Interviewer: The target is a histidine phosphatase family protein from an Acidimicrobiia bacterium.

Target sequence: MSAVLFLRHAKSDWNAGATEDLSRPLATRGRAAATAVGSFLAENGHIPNLVLCSPAVRARQTVEFALAAGDWTCPIEIVDELYYGTVDDMVTLACRRQVPLLMLVGHEPTMSSALEYLTGAELRMPTGALARVNLNSDNSGELVWLIPPRLLTDG

Starting binder: MIKNPEYSIFFVSKDKEDLKEALKILEKLAKKQGKEAYANRPPPDGLPAKSFTIKEFKEYVEKL

In silico complex, binder last:
Amino acid sequence: MSAVLFLRHAKSDWNAGATEDLSRPLATRGRAAATAVGSFLAENGHIPNLVLCSPAVRARQTVEFALAAGDWTCPIEIVDELYYGTVDDMVTLACRRQVPLLMLVGHEPTMSSALEYLTGAELRMPTGALARVNLNSDNSGELVWLIPPRLLTDG
Amino acid sequence: MIKNPEYSIFFVSKDKEDLKEALKILEKLAKKQGKEAYANRPPPDGLPAKSFTIKEFKEYVEKL
């Protein structure tokens, strides 16, 4: 049995002067949320065996801050399909990487659509939200929890 | 109806072991924050949205 963590990149900064969408960095609140995700994962024994991350700067920074906060490491692969691909691409990535705990870092609306396809859950993922799906042998999934960022951040 | 979505977890699993994990996490996060938090079941096929307090969610999980 395997599990997949779905992480929507944290809040980005539209005012940072980025000329392309790919290069738009995290905002200050986004960095705080990514830090909170990283600490949560370390404190709850959810350190991923592998991270597949969108090439977007905001996604890579989300992973960077999470690793730093949790003081953990794992292999990280940049996967173009997490930025350019379809819902079906994301579902395929989630189901075909054979590790005990996989994390995907990506974008809306693709991520909520993949979650609905796998689990039936009709919901949105705010930036910085983290979801755990336990995969069944038939590649359907059970949404165990989705945690919005404000529940993770110190108030 | 969904209560306080920013201070809640969301779930649709019906597996008791899954939901024991969700309950442990919700209790830990609520205690750390010092705030009331909820478990929310979004509207899947055939079931309306439902919000559970931590006490109600614990009872729900125990009865599975």

Designer: All structures and binding effects here are computed predictions, not measurements.

Interviewer: What does I9L/L29I do to the binder?

Designer: I9, on its first strand, rests on target W145, and L29, on its first helix, nestles among target F40, I147, L151 and L152. Predicted affinity falls. L9 adds target I147, but I29 keeps only L151. Branching near the backbone probably leaves that hydrophobic patch poorly covered.

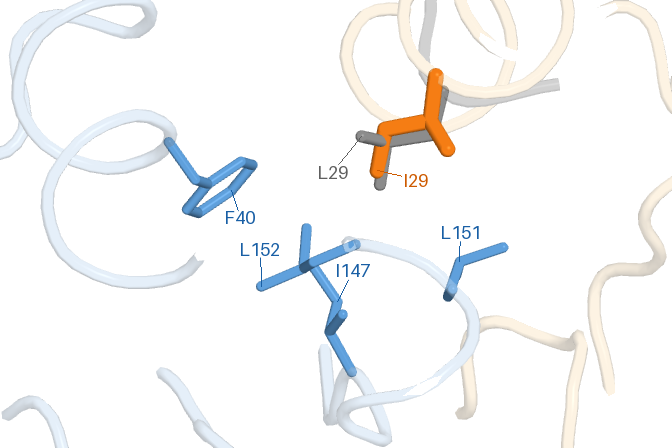
Binder change L29I beside target F40, I147, L151 and L152, with the old side chain gray, the new one orange and target residues blue. Throughout, dashed lines are the polar contacts of just the one model drawn; some don't hold up in repeat predictions, and the text doesn't count them.

Interviewer: And E6M/E21K?

Designer: Loop residue E6 forms a salt bridge with target R150. Helix residue E21 forms one with target R132 and hydrogen-bonds to H46 and W145. Predicted affinity holds about level. M6 still leans on R150, while K21 has no lasting contact, so these salt bridges appear dispensable.

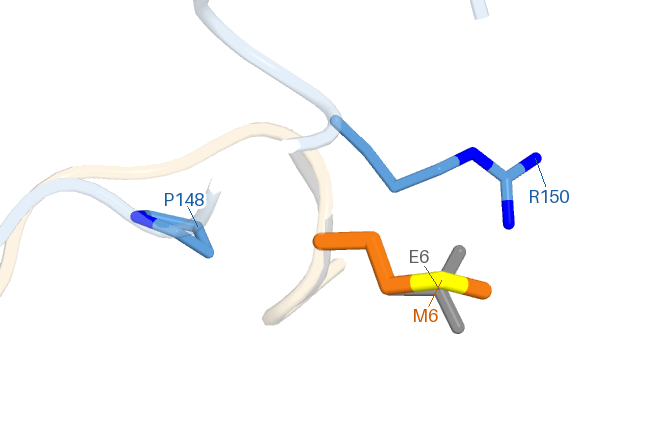
Binder change E6M near target P148 and R150.

Interviewer: What about F11Q/P42V?

Designer: F11, on the strand, grazes target L143 and V144, and loop residue P42 grazes target A121, E122 and L123. Predicted affinity falls sharply. Q11 stays peripheral and V42 settles on L123, while binder E21 and A22 lose contact with target W145. Perhaps the old residues support the binder's fold, but neither change is isolated.

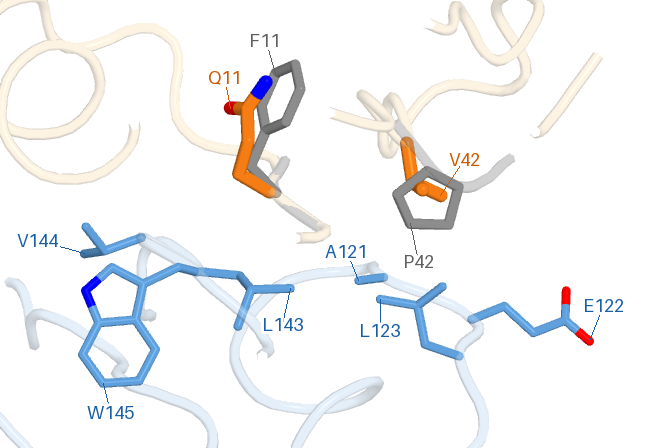
Binder changes F11Q and P42V with target A121, E122, L123 and L143 to W145.

Interviewer: How does E6R/S8K fare?

Designer: E6 pairs with target R150, and strand residue S8 skims target L146, P148 and L151. There is a large fall in predicted affinity. R6 puts positive charge near R150, and K8 brings another to the edge of a nonpolar surface. Either could be costly.

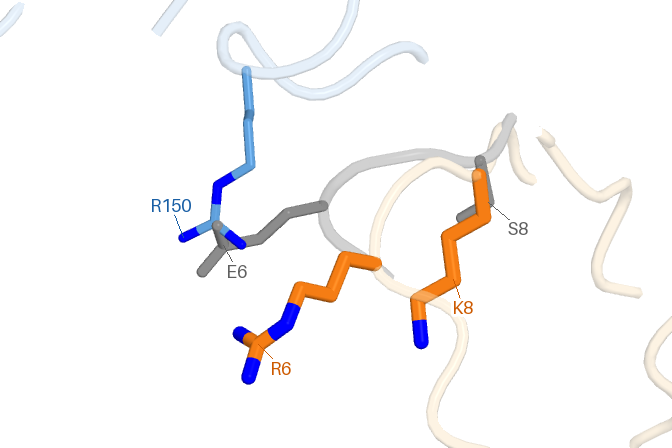
Binder changes E6R and S8K near target R150, with the old binder laid onto the new pose.

Interviewer: What happens with F11E/D18M?

Designer: F11 lightly touches target L143 and V144. D18, on the helix, hydrogen-bonds to target N134 and lies against V144. Predicted affinity falls steeply, and the binder cannot be placed reliably, so the new contacts are unknown. Both polar replacements for F11 accompany large losses, hinting at a structural role, though losing D18 may also matter.

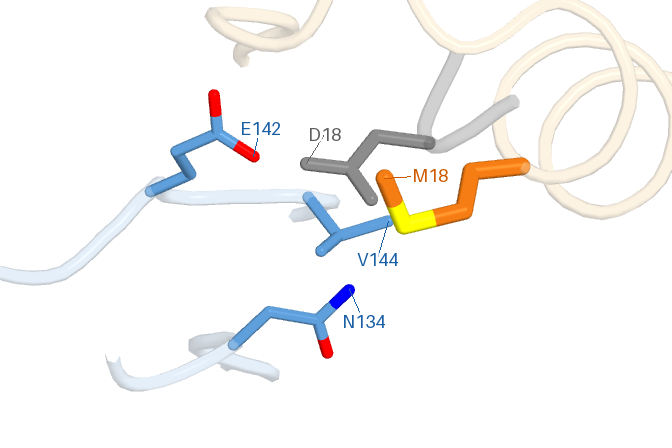
Binder change D18M near target N134, E142 and V144.

Interviewer: What if both side chains get shorter, in E21D/L29V?

Designer: E21 reaches target H46, R132 and W145, and L29 covers the hydrophobic patch around target F40. Predicted affinity falls. D21 finds no stable partner, and V29 retains only target L151. Since losing E21's contacts was tolerated earlier, and valine retreats just as isoleucine does, position 29 is the likelier cause.

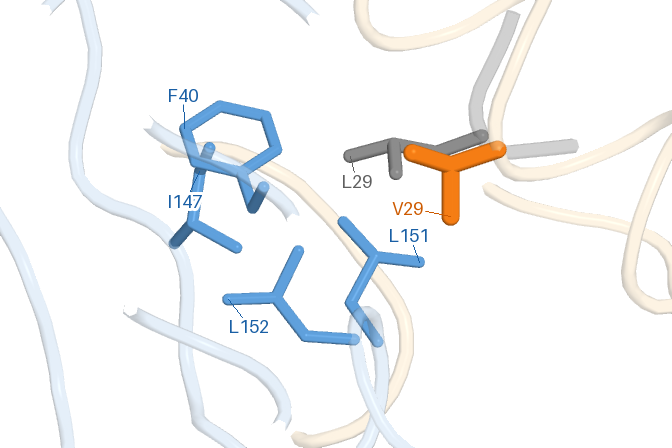
Binder change L29V among target F40, I147, L151 and L152.

Interviewer: And the loop changes V12T/D45N?

Designer: V12 contacts target T119, A121 and L143, sharing a backbone hydrogen bond with L143. D45 brushes target E122. Predicted affinity rises, and this design becomes the running best. T12 gives up T119 but adds a hydrogen bond to L143's backbone, while N45 removes a negative charge near E122. Either could help.

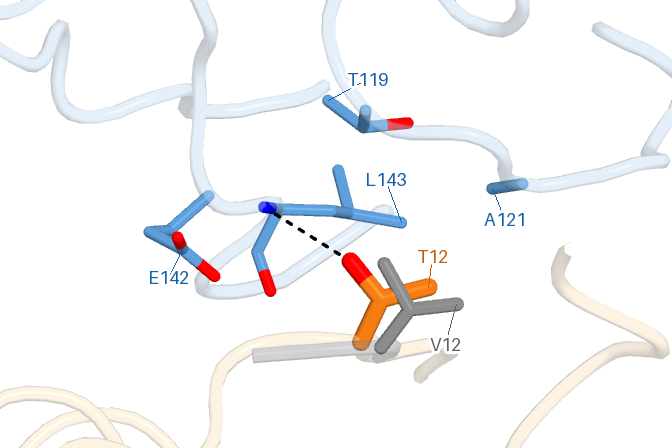
Binder change V12T with target T119, A121, E142 and L143.

Interviewer: What does I25Y do on that background?

Designer: I25, on the helix, sits against target F40 and W145. Predicted affinity hardly moves. Y25 keeps both, reaches target N44 and hydrogen-bonds to H46. Binder E21 loses its own bond to H46, so this may be just an exchange.

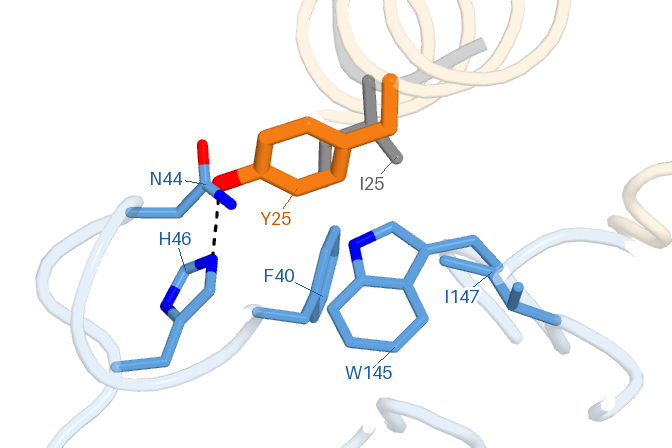
Binder change I25Y beside target F40, N44, H46, W145 and I147.

Interviewer: How about Y7F/K14A?

Designer: Both are loop residues with glancing contacts, Y7 to target R150, L151 and D154, and K14 to target E142. Predicted affinity stays about the same. F7 lies closer against R150 and L151, A14 remains marginal, and binder T12 loses its added hydrogen bond. The small gains and losses may cancel.

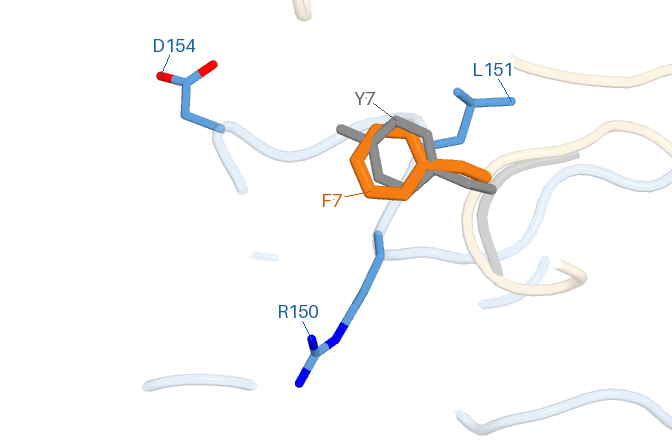
Binder change Y7F near target R150, L151 and D154.

Interviewer: And I25T/K28A?

Designer: I25 contacts target F40 and W145, and K28, a helical turn away, hydrogen-bonds to target N44. Predicted affinity is essentially unchanged. T25 still meets both rings, while A28 gives up the bond, which therefore seems to contribute little.

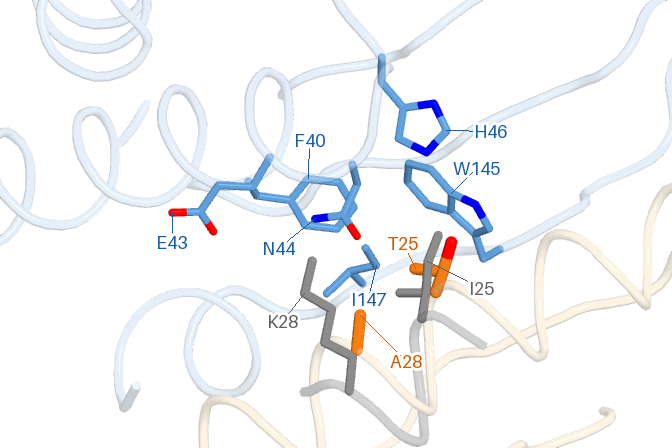
Binder changes I25T and K28A with target F40, E43, N44, H46, W145 and I147.

Interviewer: What comes of D15K/Q33L?

Designer: D15, in a loop, has no consistent partner, and Q33, on the helix, hydrogen-bonds to the backbone of target L151. Predicted affinity rises, so both changes join the running best. K15 hydrogen-bonds to target N136 and lies along E142, while L33 rests against target D154. Replacing an acid with a base near E142 plausibly helps, but the credit cannot be divided.

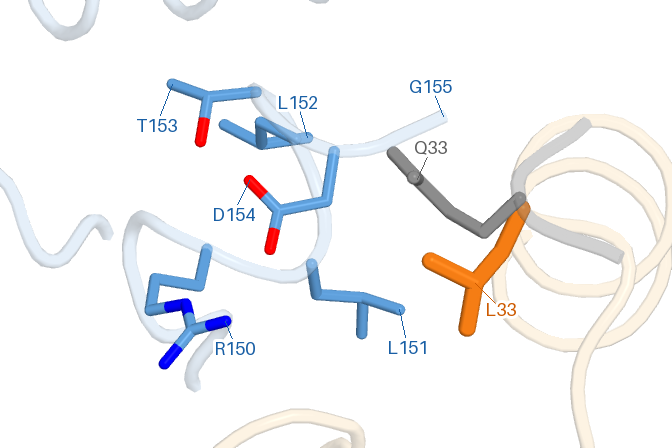
Binder change Q33L beside target R150 through G155.

Interviewer: Does K32R make a difference?

Designer: K32, on the helix, has a salt bridge to target E43 and touches G155. Predicted affinity remains much as it was. R32 keeps G155 but loses the bridge, suggesting that this charge pair is worth little.

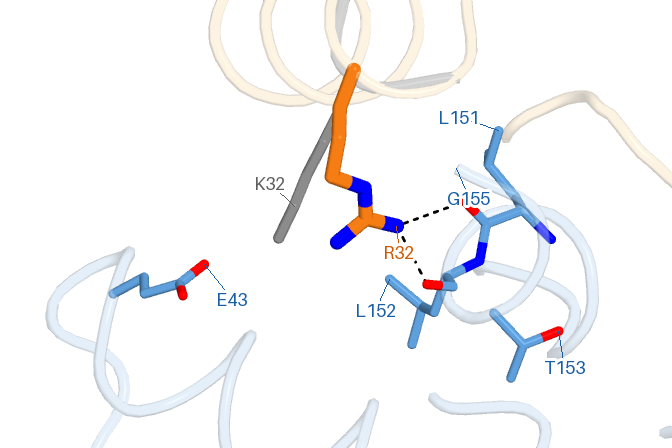
Binder change K32R near target E43, L151, L152, T153 and G155.

Interviewer: What about S13N/I25K?

Designer: Loop residue S13 lies against target E142 and shares a backbone hydrogen bond with L143. I25 now contacts target F40 and N44. Predicted affinity falls a long way. N13 keeps serine's contacts and K25 adds target H46 and W145, but binder K15 loses N136 and E142. Asparagine may disturb the loop, or lysine's charge may sit badly among aromatic rings.

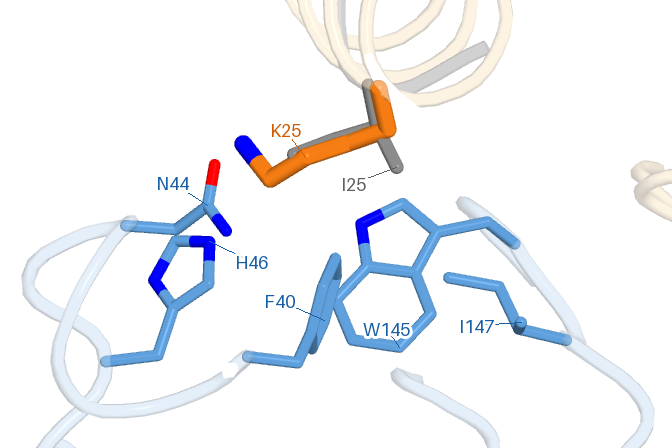
Binder change I25K with target F40, N44, H46, W145 and I147.

Interviewer: And S13I/P43Q?

Designer: S13 adjoins target E142 and L143, while loop residue P43 just reaches target G120 and E122. The fall in predicted affinity is large, and no dependable binding arrangement emerges. A bigger side chain at 13 might hinder backbone pairing, though losing the proline could contribute.

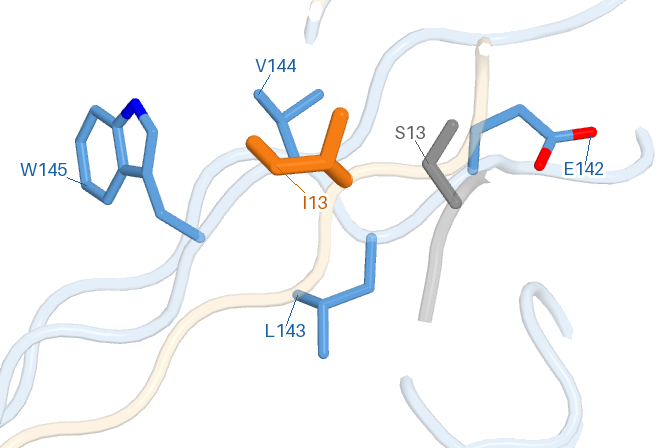
Binder change S13I near target E142 to W145, with the variant laid onto the earlier design's pose.

Interviewer: How does E6Y/S13W turn out?

Designer: E6 pairs with target R150 and now bonds to L151 backbone to backbone, and S13 borders target E142 and L143. Predicted affinity falls heavily, with the binder's placement uncertain. Every enlargement of S13 accompanies a large loss, suggesting little room there, although each comes with another change.

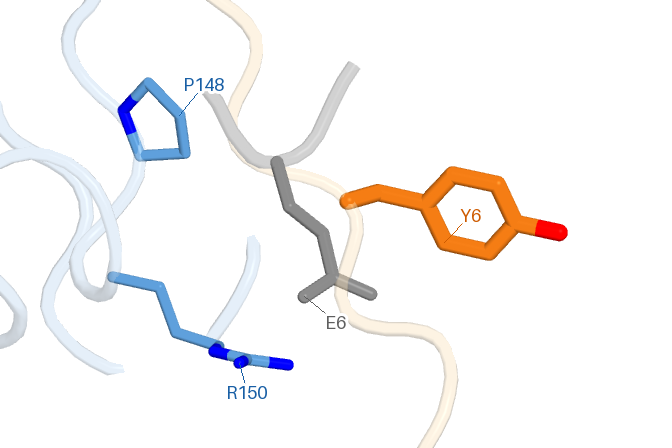
Binder change E6Y near target P148 and R150, with the variant laid onto the earlier design's pose.

Interviewer: What does removing a charge with K32Q do?

Designer: K32 bridges to target E43 and touches G155. Predicted affinity shows no real change. Q32 only grazes both, further evidence that the salt bridge is optional.

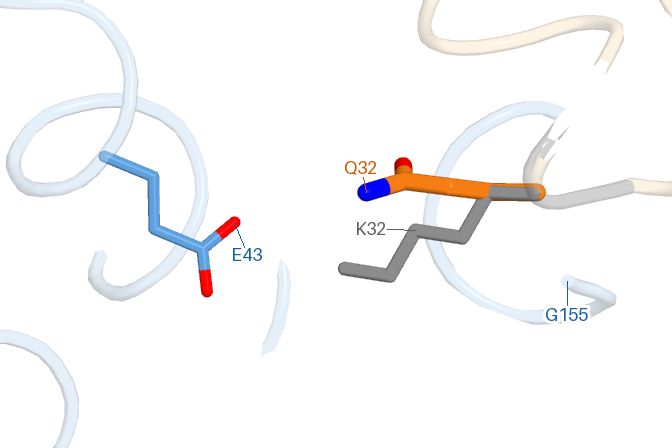
Binder change K32Q with target E43 and G155.

Interviewer: And P44V?

Designer: P44, in a loop, makes faint contact with target G120 and A121. Predicted affinity rises, and V44 enters the running best. It fits against both, and neighboring binder P43 gains contact with target E122, including a backbone hydrogen bond. Removing proline's ring probably lets the loop settle onto the target.

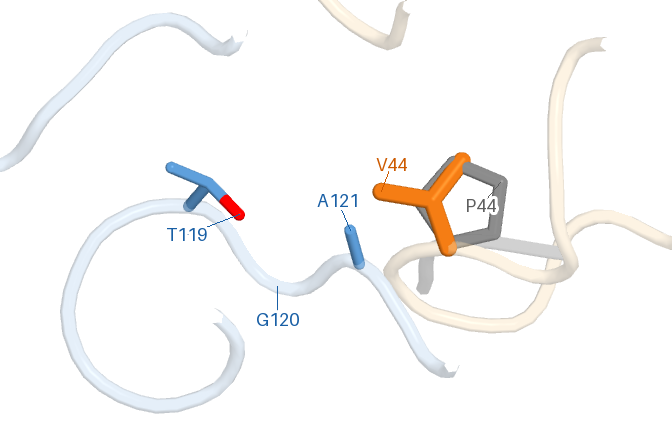
Binder change P44V beside target T119, G120 and A121.

Interviewer: What about reversing two charges with E6R/E21K?

Designer: E6 and E21 form salt bridges with target R150 and R132, respectively, and E21 also contacts H46, V144 and W145. Predicted affinity is about the same. Each new residue sits near a like charge, though R6 still lies against R150 and keeps its backbone bond to target L151. The contacts don't explain this tolerance. It does cast suspicion on S8K for the earlier E6R/S8K loss, albeit on a different background.

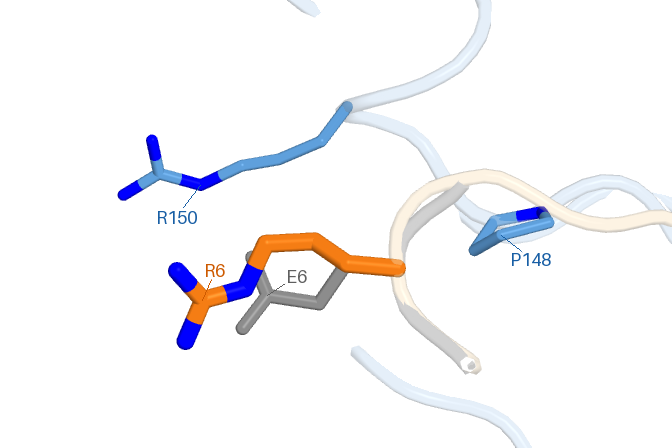
Binder change E6R near target P148 and R150.

Interviewer: Which design is best overall?

Designer: The one carrying V12T/D15K/Q33L/P44V/D45N, with a confidently modelled interface and predicted affinity far above the start.

Final binder: MIKNPEYSIFFTSKKKEDLKEALKILEKLAKKLGKEAYANRPPVNGLPAKSFTIKEFKEYVEKL

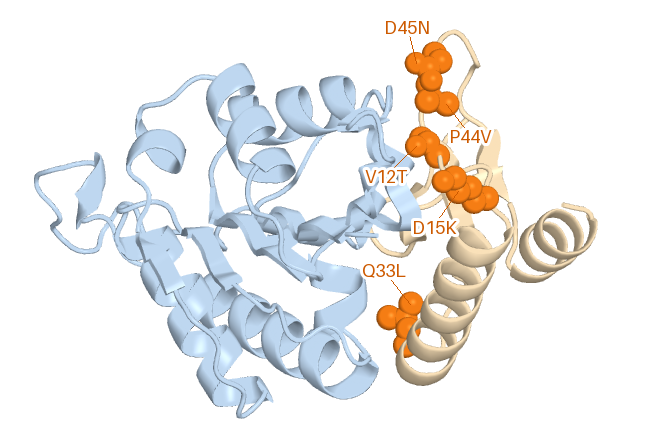
The whole final complex, with the target pale blue, the binder pale orange and side chains that differ from the start as orange spheres.

Interviewer: What does this target want from a binder?

Designer: The predictions favor backbone pairing along the target's strand, with binder F10 meeting L146, and T12 and S13 meeting L143. They favor leucine at binder 29 to cover target F40, I147, L151 and L152, and an uncharged side chain at 25 against F40 and W145. Valine at 44 suits target G120 and A121, the only gain traced to a single change. T12 with N45, and K15 with L33, are favored as pairs.

The salt bridges from binder 6, 21 and 32 seem to matter little. With the caution that the evidence comes from paired changes, the predictions favor keeping binder D18 and P42, and avoiding lysine at 8, polar residues at 11, anything larger than serine at 13, and isoleucine or valine at 29.